Biochemist: The target is a glutaredoxin from Candidatus Woesearchaeota, possibly just one domain of it. Where does our nanobody sit?

Structural biologist: On a helical face with acidic and hydrophobic patches, extending over a strand and nearby loops. All structures and outcomes here are computed, and none comes from an assay.

Biochemist: The target sequence is MTLITLYTTKGCTKCPAAKKLCREVAEETGSGYEEVDLEEHMIEALQRQIASAPTIVINREVAFRSVVPTKQELMSKIKELSR

The starting nanobody, numbered sequentially rather than by an antibody scheme, is DVQLVESGGGLVQAGGSLRLSCAASGFTFSSTNMYWGRQAPGKGREWVSGIMAYSGKTAYASSVKGRFTISRDNAKNTLYLQMNNLKPEDTALYYCVKDQYDDDSSYDPSLPPFYWGQGTQVTVSS

Computed backbone of the complex, before any changes:
């Protein structure tokens, strides 16, 4: 089962759009979805090479950093990383 | 061009204090999350502390919490690490680190996520 993890921060102007996209794609693909507050998990995120928001992680792979991808890009990446 | 220049390292007795500085240039410092990392002899790099650009929220590795304080001065483009109650285990090369994907960075998943300075040596004698 695929898990989409979105790293966010307070005051992140791109993060509302990222949340909407990730929730929609998670529903359409049957993927799990969780959000992680980067500020509350900063050292752990750094260990996963995550320093910015929004950052989209698919299972254990960082897929998009500091960007909101298109729906097609995100769905394509999920397909790629789910195999 | 991005430059991160660390200073303030040196030799200090256990229990002592040092303040590290990092002069930053070549990017918009005030909008960039900044970090300290370190590498002890014979070990891999480890994260020490971080500070968020907008919220000012700070975080620390458990090994340094309560002893180290990260801060920044956006007017001077300078990052700081105040290190108190130093221990021999804190001996390491200390690096100033920025998020490679700041507000104006391009998306390229093959690029490293971090830019590391050259480091400043901290040696804590027992």
């Amino acid at each position: 089962m695929t898990l989409i993890t979105l790293y966010t921060t307070k005051g992140c102007t791109k993060c509302p759009a990222a949340k909407k996209l990730c929730r929609e794609v998670a529903e359409e693909t049957g993927s799990g979805y969780e959000e992680v507050d980067l500020e509350e998990h900063m050292i752990e995120a750094l260990q996963r090479q995550i320093a910015s928001a929004p950052t989209i992680v698919i299972n254990r792979e960082v897929a998009f950093r500091s960007v909101v991808p298109t729906k097609q890009e995100l769905m394509s990446k999920i397909k790629e990383l789910s195999r | 061009d991005v430059q991160l220049v660390e200073s303030g390292g040196g030799l200090v007795q256990a229990g002592g204090s040092l303040r590290l500085s990092c002069a930053a240039s070549g990017f918009t410092f005030s909008s960039t999350n900044m970090y300290w990392g370190r590498q002890a002899p014979g070990k891999g790099r480890e994260w020490v502390s971080g500070i968020m650009a907008y919220s000012g929220k700070t975080a620390y590795a458990s090994s340094v919490k309560g002893r180290f304080t990260i801060s920044r001065d956006n007017a001077k483009n300078t990052l700081y690490l105040q290190m108190n109650n130093l221990k021999p285990e804190d001996t390491a090369l200390y690096y100033c680190v920025k998020d490679q994907y700041d507000d104006d960075s391009s998306y390229d998943p093959s690029l490293p996520p971090f830019y590391w300075g050259q480091g400043t040596q901290v040696t804590v004698s027992s």

What holds them together?

Structural biologist: The nanobody's CDR2 meets the target's L38, E39, E40, M42 and I43. Framework W47 rests on target L46 and Q47, CDR1 hydrogen-bonds to target A51, and CDR3 reaches the target's strand around R65. Each mutant is compared with the parent, the best design so far.

Biochemist: Take D to N at positions 99 and 108, in CDR3.

Structural biologist: Predicted binding is improved, making this the parent. N99 still packs against target A51, and its amide can donate the hydrogen bond now seen to that backbone. Position 108 has no steady contact either way, and the binder's Y107 loses target A63 and F64. The new bond may help, but neither mutation is isolated.

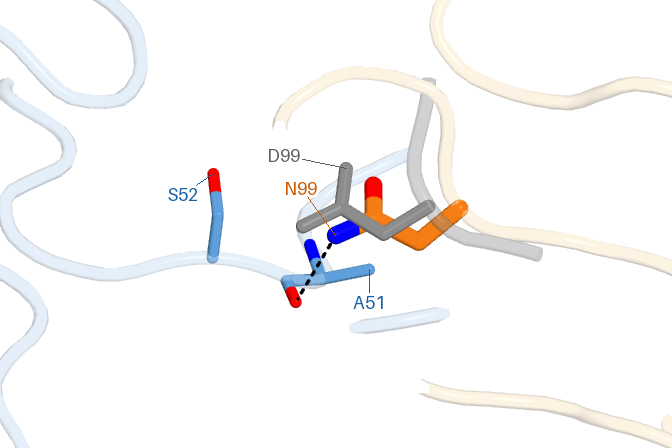
D to N at position 99 beside A51 and S52, with the old side chain gray, the new one orange and target residues blue. Here and below, any dashes link polar atoms that lie close in one sampled model; only those that persist from model to model count as bonds in the text.

Biochemist: Y to F at position 35 in CDR1, with N to F at position 99?

Structural biologist: Predicted binding is essentially unchanged, so the parent stays. F35 keeps target L46 and A51 but leaves M42. F99 trades the hydrogen bond for packing on target S52, and gains and losses may cancel.

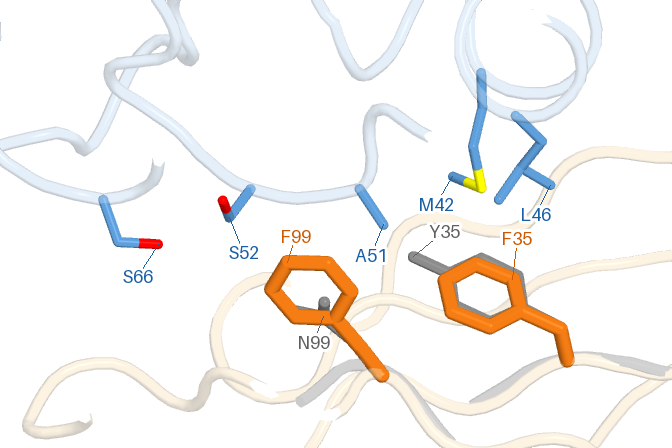
Y to F at position 35 and N to F at position 99, near target M42, L46, A51 and S52.

Biochemist: In CDR2, S to E at position 55 and T to Y at position 58?

Structural biologist: That reduces predicted binding. The serine's hydrogen bond to target E39 goes, and a glutamate would probably be repelled there. Position 58 only grazes target M42 either way.

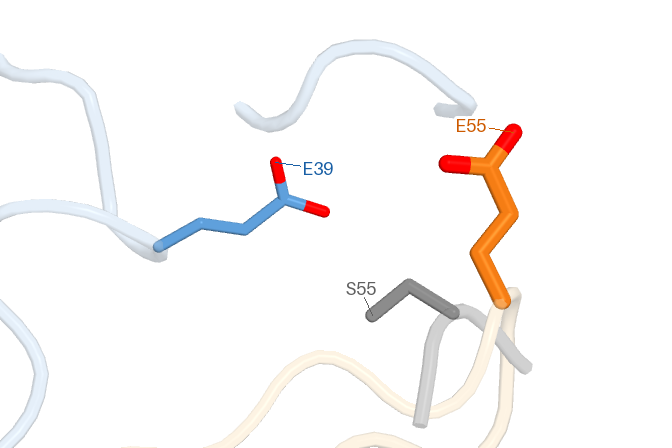
S to E at position 55, near target E39.

Biochemist: M to F at position 52 in CDR2, and Y to R at position 101 in CDR3?

Structural biologist: Predicted binding is reduced. F52 keeps target L38, E39 and M42, but R101 loses the tyrosine's contacts with target R65 and S66, perhaps through repulsion between arginines.

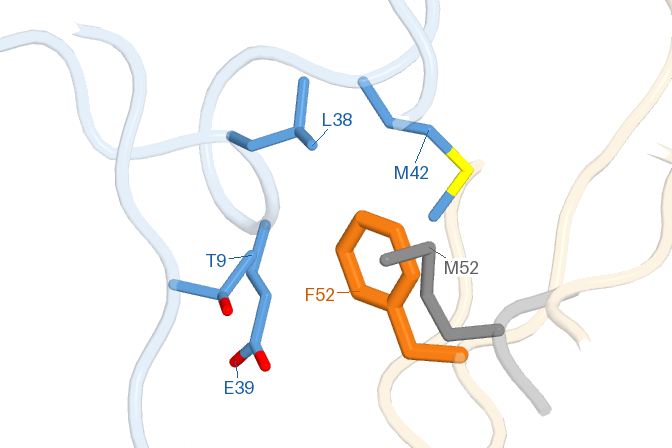
M to F at position 52, near target L38, E39 and M42.

Biochemist: Suppose Y to F at position 35 and N to F at position 99 join D to E at position 103 and Y to R at position 107, both in CDR3.

Structural biologist: Predicted binding is improved, and all four carry forward. Where the tyrosine lay against target R65 and V67, R107 packs along F64, V67 and E73, forming a salt bridge with E73. The binder's S106 gains a backbone hydrogen bond to target R65, and its P109 reaches V62. The phenylalanines alone were neutral and E103 has no steady contact, so arginine is the likeliest contributor.

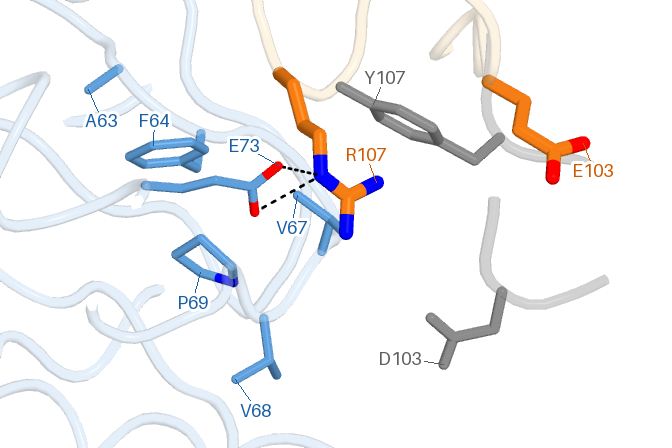
Y to R at position 107 and D to E at position 103, with the old binder overlaid on the new pose near target F64, V67 and E73.

Biochemist: G to I at position 50 in CDR2, with P to A at position 112 in CDR3?

Structural biologist: Predicted binding is sharply reduced. Isoleucine presses on target M42, which glycine only brushed, while the binder's M52 loses target L38, suggesting crowding. Alanine also gives up the proline's contact with target Q49.

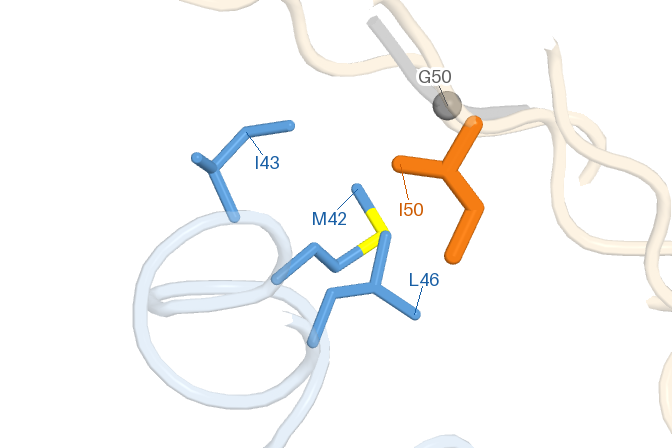
G to I at position 50, near target M42, I43 and L46.

Biochemist: I to L at position 51 in CDR2, plus N to G at position 108, P to L at position 109 and L to V at position 111?

Structural biologist: Predicted binding is greatly reduced, and the pose shifts. The parent's N108 hydrogen-bonds to target K77, which glycine does not. L109 moves from target V62 and A63 to F64, while positions 51 and 111 had only marginal contacts. A more flexible CDR3 may be responsible.

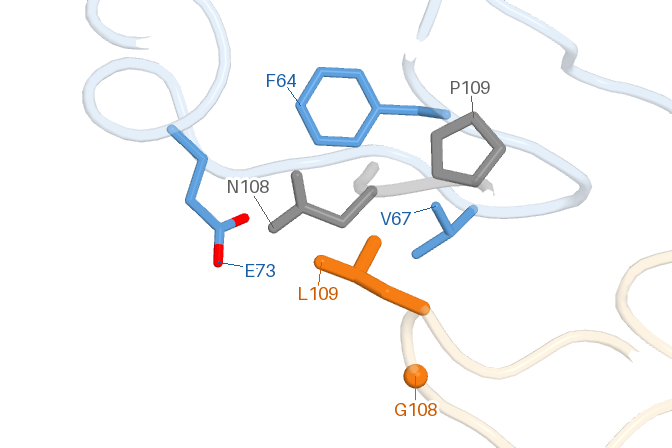
P to L at position 109 and N to G at position 108, with the old binder overlaid on the new pose near target F64, V67 and E73.

Biochemist: F to L at position 35, R to M at position 107, P to F at position 109 and P to T at position 112?

Structural biologist: There is a large reduction in predicted binding, with no reliable pose to inspect. Methionine cannot form the salt bridge to target E73, and both prolines may have braced the loop, but blame cannot be divided.

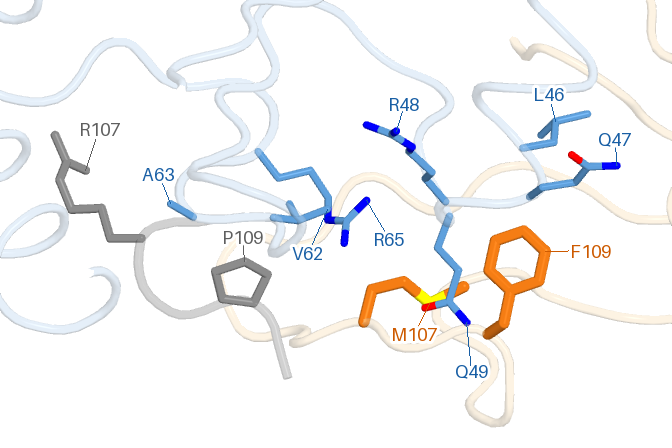
R to M at position 107 and P to F at position 109, overlaid on the parent's pose near target Q49, V62, A63 and R65.

Biochemist: M to Y at position 52, and S to Y at position 106?

Structural biologist: Predicted binding is reduced. Y52 keeps the methionine's partners. Y106 still touches target V67 but loses the backbone bond to R65, and the binder's R107 loses packing. The bulky ring may displace the loop.

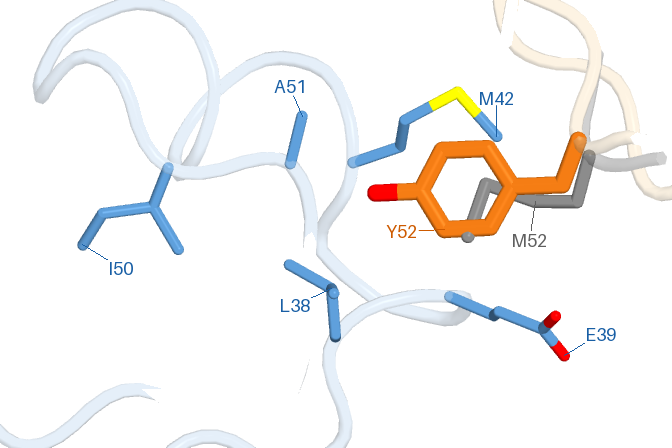
M to Y at position 52, near target L38, E39 and M42.

Biochemist: Within CDR3, Q to T at position 100 and L to A at position 111?

Structural biologist: This improves predicted binding and becomes the parent. Position 100 has no steady contact, and 111 skims target R65 before and after. The binder's P109 gains packing on R65, but the contacts explain little.

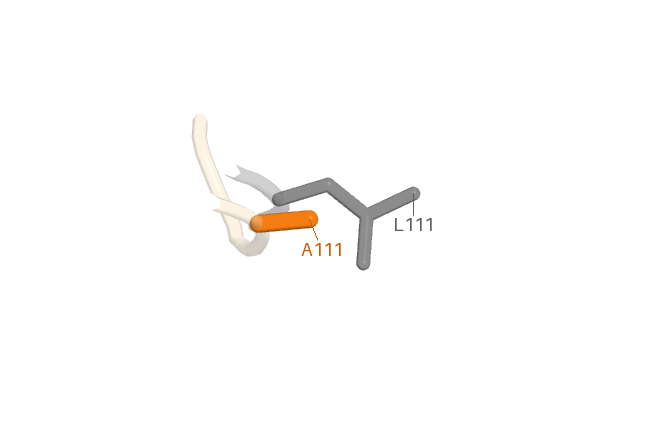
L to A at position 111, with no target residue close enough to draw.

Biochemist: N to R at position 33 in CDR1, S to A at position 55, R to K at position 107 and F to I at position 114 in CDR3?

Structural biologist: Predicted binding is strongly reduced, and the pose is uncertain. In the parent, these residues hold the target's A51 backbone, E39, E73 and L46 respectively. Lysine keeps the charge, but cannot be judged amid so many changes.

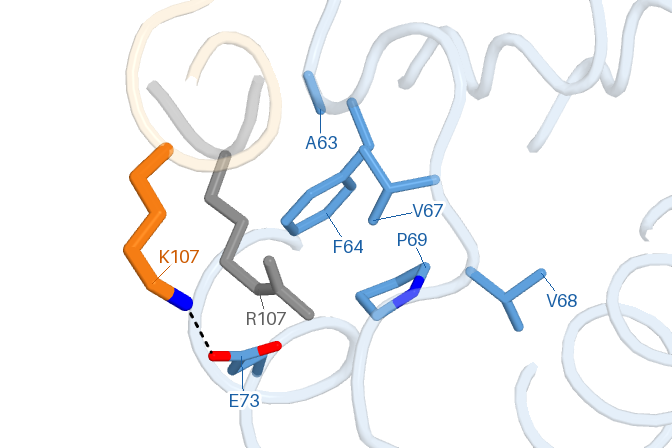
R to K at position 107, near target F64, V67 and E73.

Biochemist: F to Y at position 35, with Y to W at position 101?

Structural biologist: The pair reduces predicted binding. W101 keeps target S66. Y35 exchanges target A51 for M42, and the binder's N33 loses its bond to A51.

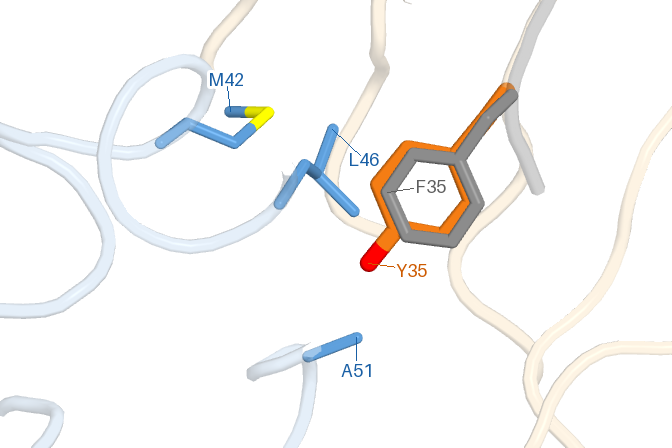
F to Y at position 35, near target M42, L46 and A51.

Biochemist: And F to Y at position 35 with S to D at position 31, also in CDR1?

Structural biologist: Predicted binding is reduced here too. Position 31 has no steady contact either way. Y35 adds target M42, but again the binder's N33 loses A51 and its M52 loses L38. In this parent, the hydroxyl may disturb its neighbours.

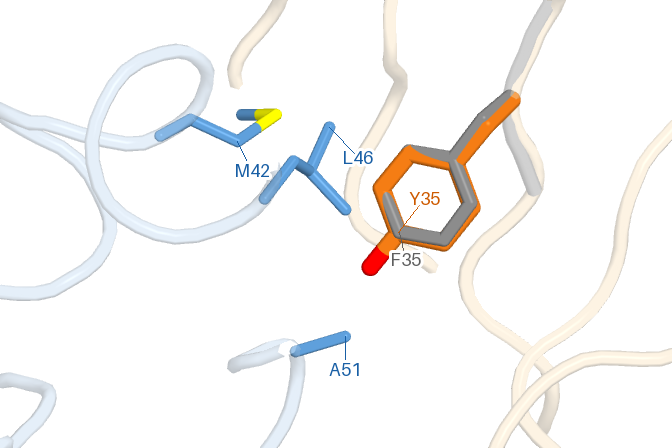
F to Y at position 35, beside target M42, L46 and A51.

Biochemist: In CDR2, G to A at position 50 and A to P at position 59, plus N to L at position 108 and P to V at position 113 in CDR3?

Structural biologist: Predicted binding is much reduced, with a shifted pose. A50 only brushes the target's helix, P59 loses target M42, L108 loses K77, and V113 loses Q49 and R65. Moving prolines could reshape both loops.

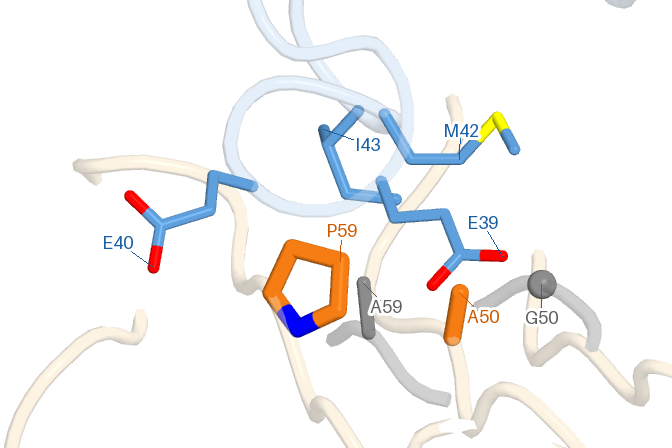
A to P at position 59 and G to A at position 50, near target E39, E40, M42 and I43.

Biochemist: G to Q at position 50, and F to Q at position 99?

Structural biologist: The result is greatly reduced predicted binding. Q50 pushes against target M42 and L46, and the binder's M52 loses L38, as with isoleucine. Q99 replaces ring packing on target A51 and S52 with a hydrogen bond to S52, apparently without making up the loss.

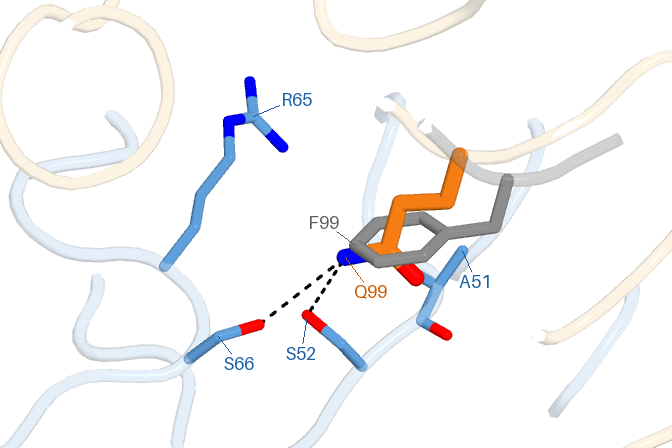
F to Q at position 99, near target A51 and S52.

Biochemist: G to Y at position 50, K to M at position 57 in CDR2, S to Q at position 106 and P to S at position 109?

Structural biologist: Predicted binding is severely reduced, and no dependable pose emerges. Methionine cannot keep the lysine's salt bridge to target E40. Tyrosine may crowd target M42, and the other mutations alter residues lying against target R65.

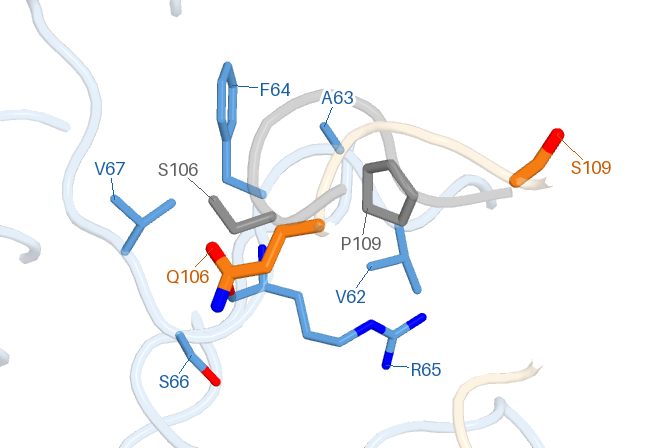
S to Q at position 106 and P to S at position 109, overlaid on the parent's pose near target V62, R65 and V67.

Biochemist: F to Y at position 35, with P to A at position 109?

Structural biologist: Predicted binding is reduced. Alanine keeps target V62 but loses A63 and R65, and Y35 again comes with loss of the binder's N33 bond. Either could matter.

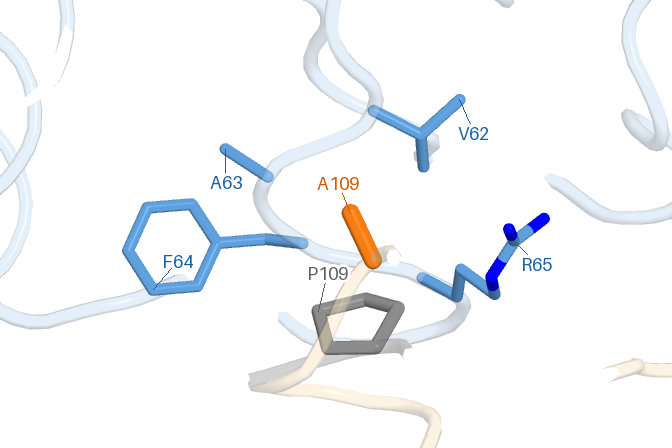
P to A at position 109, near target V62, A63 and R65.

Biochemist: G to D at position 50, I to L at position 51, N to H at position 108 and F to N at position 114?

Structural biologist: Predicted binding is steeply reduced, leaving no trustworthy pose. Aspartate would probably bury a charge near target M42, and asparagine is a poor substitute for a ring against target L46, Q49 and A51.

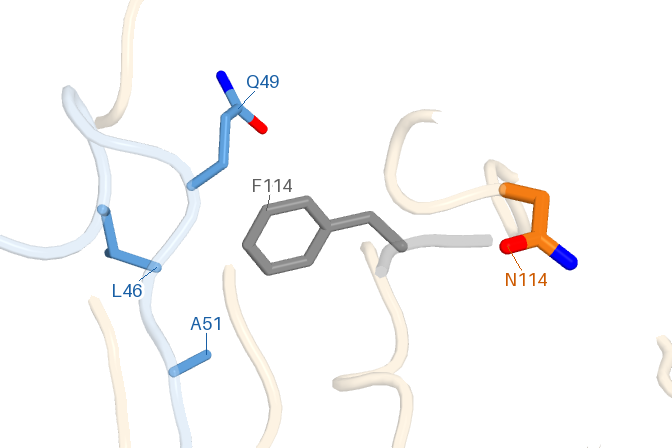
F to N at position 114, overlaid on the parent's pose near target L46, Q49 and A51.

Biochemist: F to Y at position 35, F to D at position 99, R to Y at position 107 and A to G at position 111?

Structural biologist: Predicted binding is reduced by a wide margin. Y35 gains a hydrogen bond to target A51, but D99 loses S52 and G111 has no steady contact. Y107 bonds to target R65 yet loses E73 and K77, while the binder's S106 and N108 lose their hydrogen bonds. Extra bonds evidently cannot offset those losses.

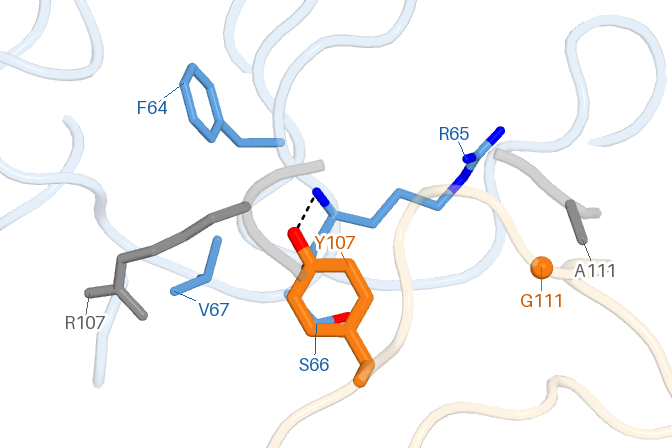
R to Y at position 107 and A to G at position 111, with the old binder overlaid on the new pose near target F64, R65 and V67.

Biochemist: Which design is best overall?

Structural biologist: The parent that gained T100 and A111, which also carries F35, F99, E103, R107 and N108. Its modelled interface is confident, and predicted binding is greatly improved over the start. Its sequence is DVQLVESGGGLVQAGGSLRLSCAASGFTFSSTNMFWGRQAPGKGREWVSGIMAYSGKTAYASSVKGRFTISRDNAKNTLYLQMNNLKPEDTALYYCVKFTYDEDSSRNPSAPPFYWGQGTQVTVSS

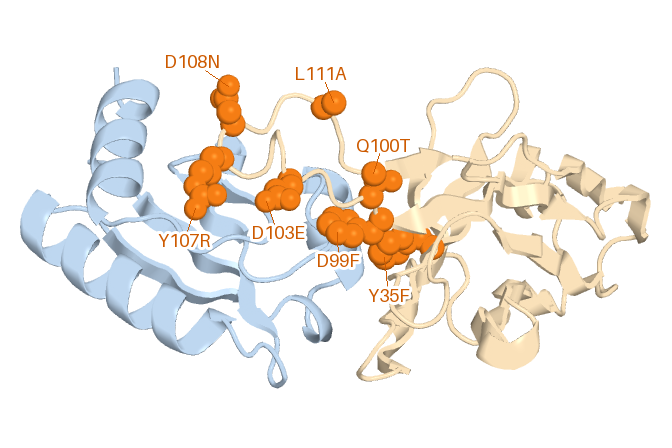
The final complex, with the target pale blue, the binder pale orange and side chains that differ from the start as orange spheres.

Biochemist: So what does this target want?

Structural biologist: The predictions favor aromatic binder residues F35, W47, F99 and F114 around the target's L46 to S52, with N33 bonding to the A51 backbone. Facing target E39 and E40, they favor the binder's flexible M52, hydroxyl-bearing S55 and positive K57. In CDR3, they favor R107 against target E73, N108 against K77, a small S106 beside R65, and prolines at 109, 112 and 113.

They disfavor replacing the binder's G50, an acid at 55, rings at 52 or 106, and restoring tyrosine at 35. Every mutant combines several mutations, so each preference remains an inference.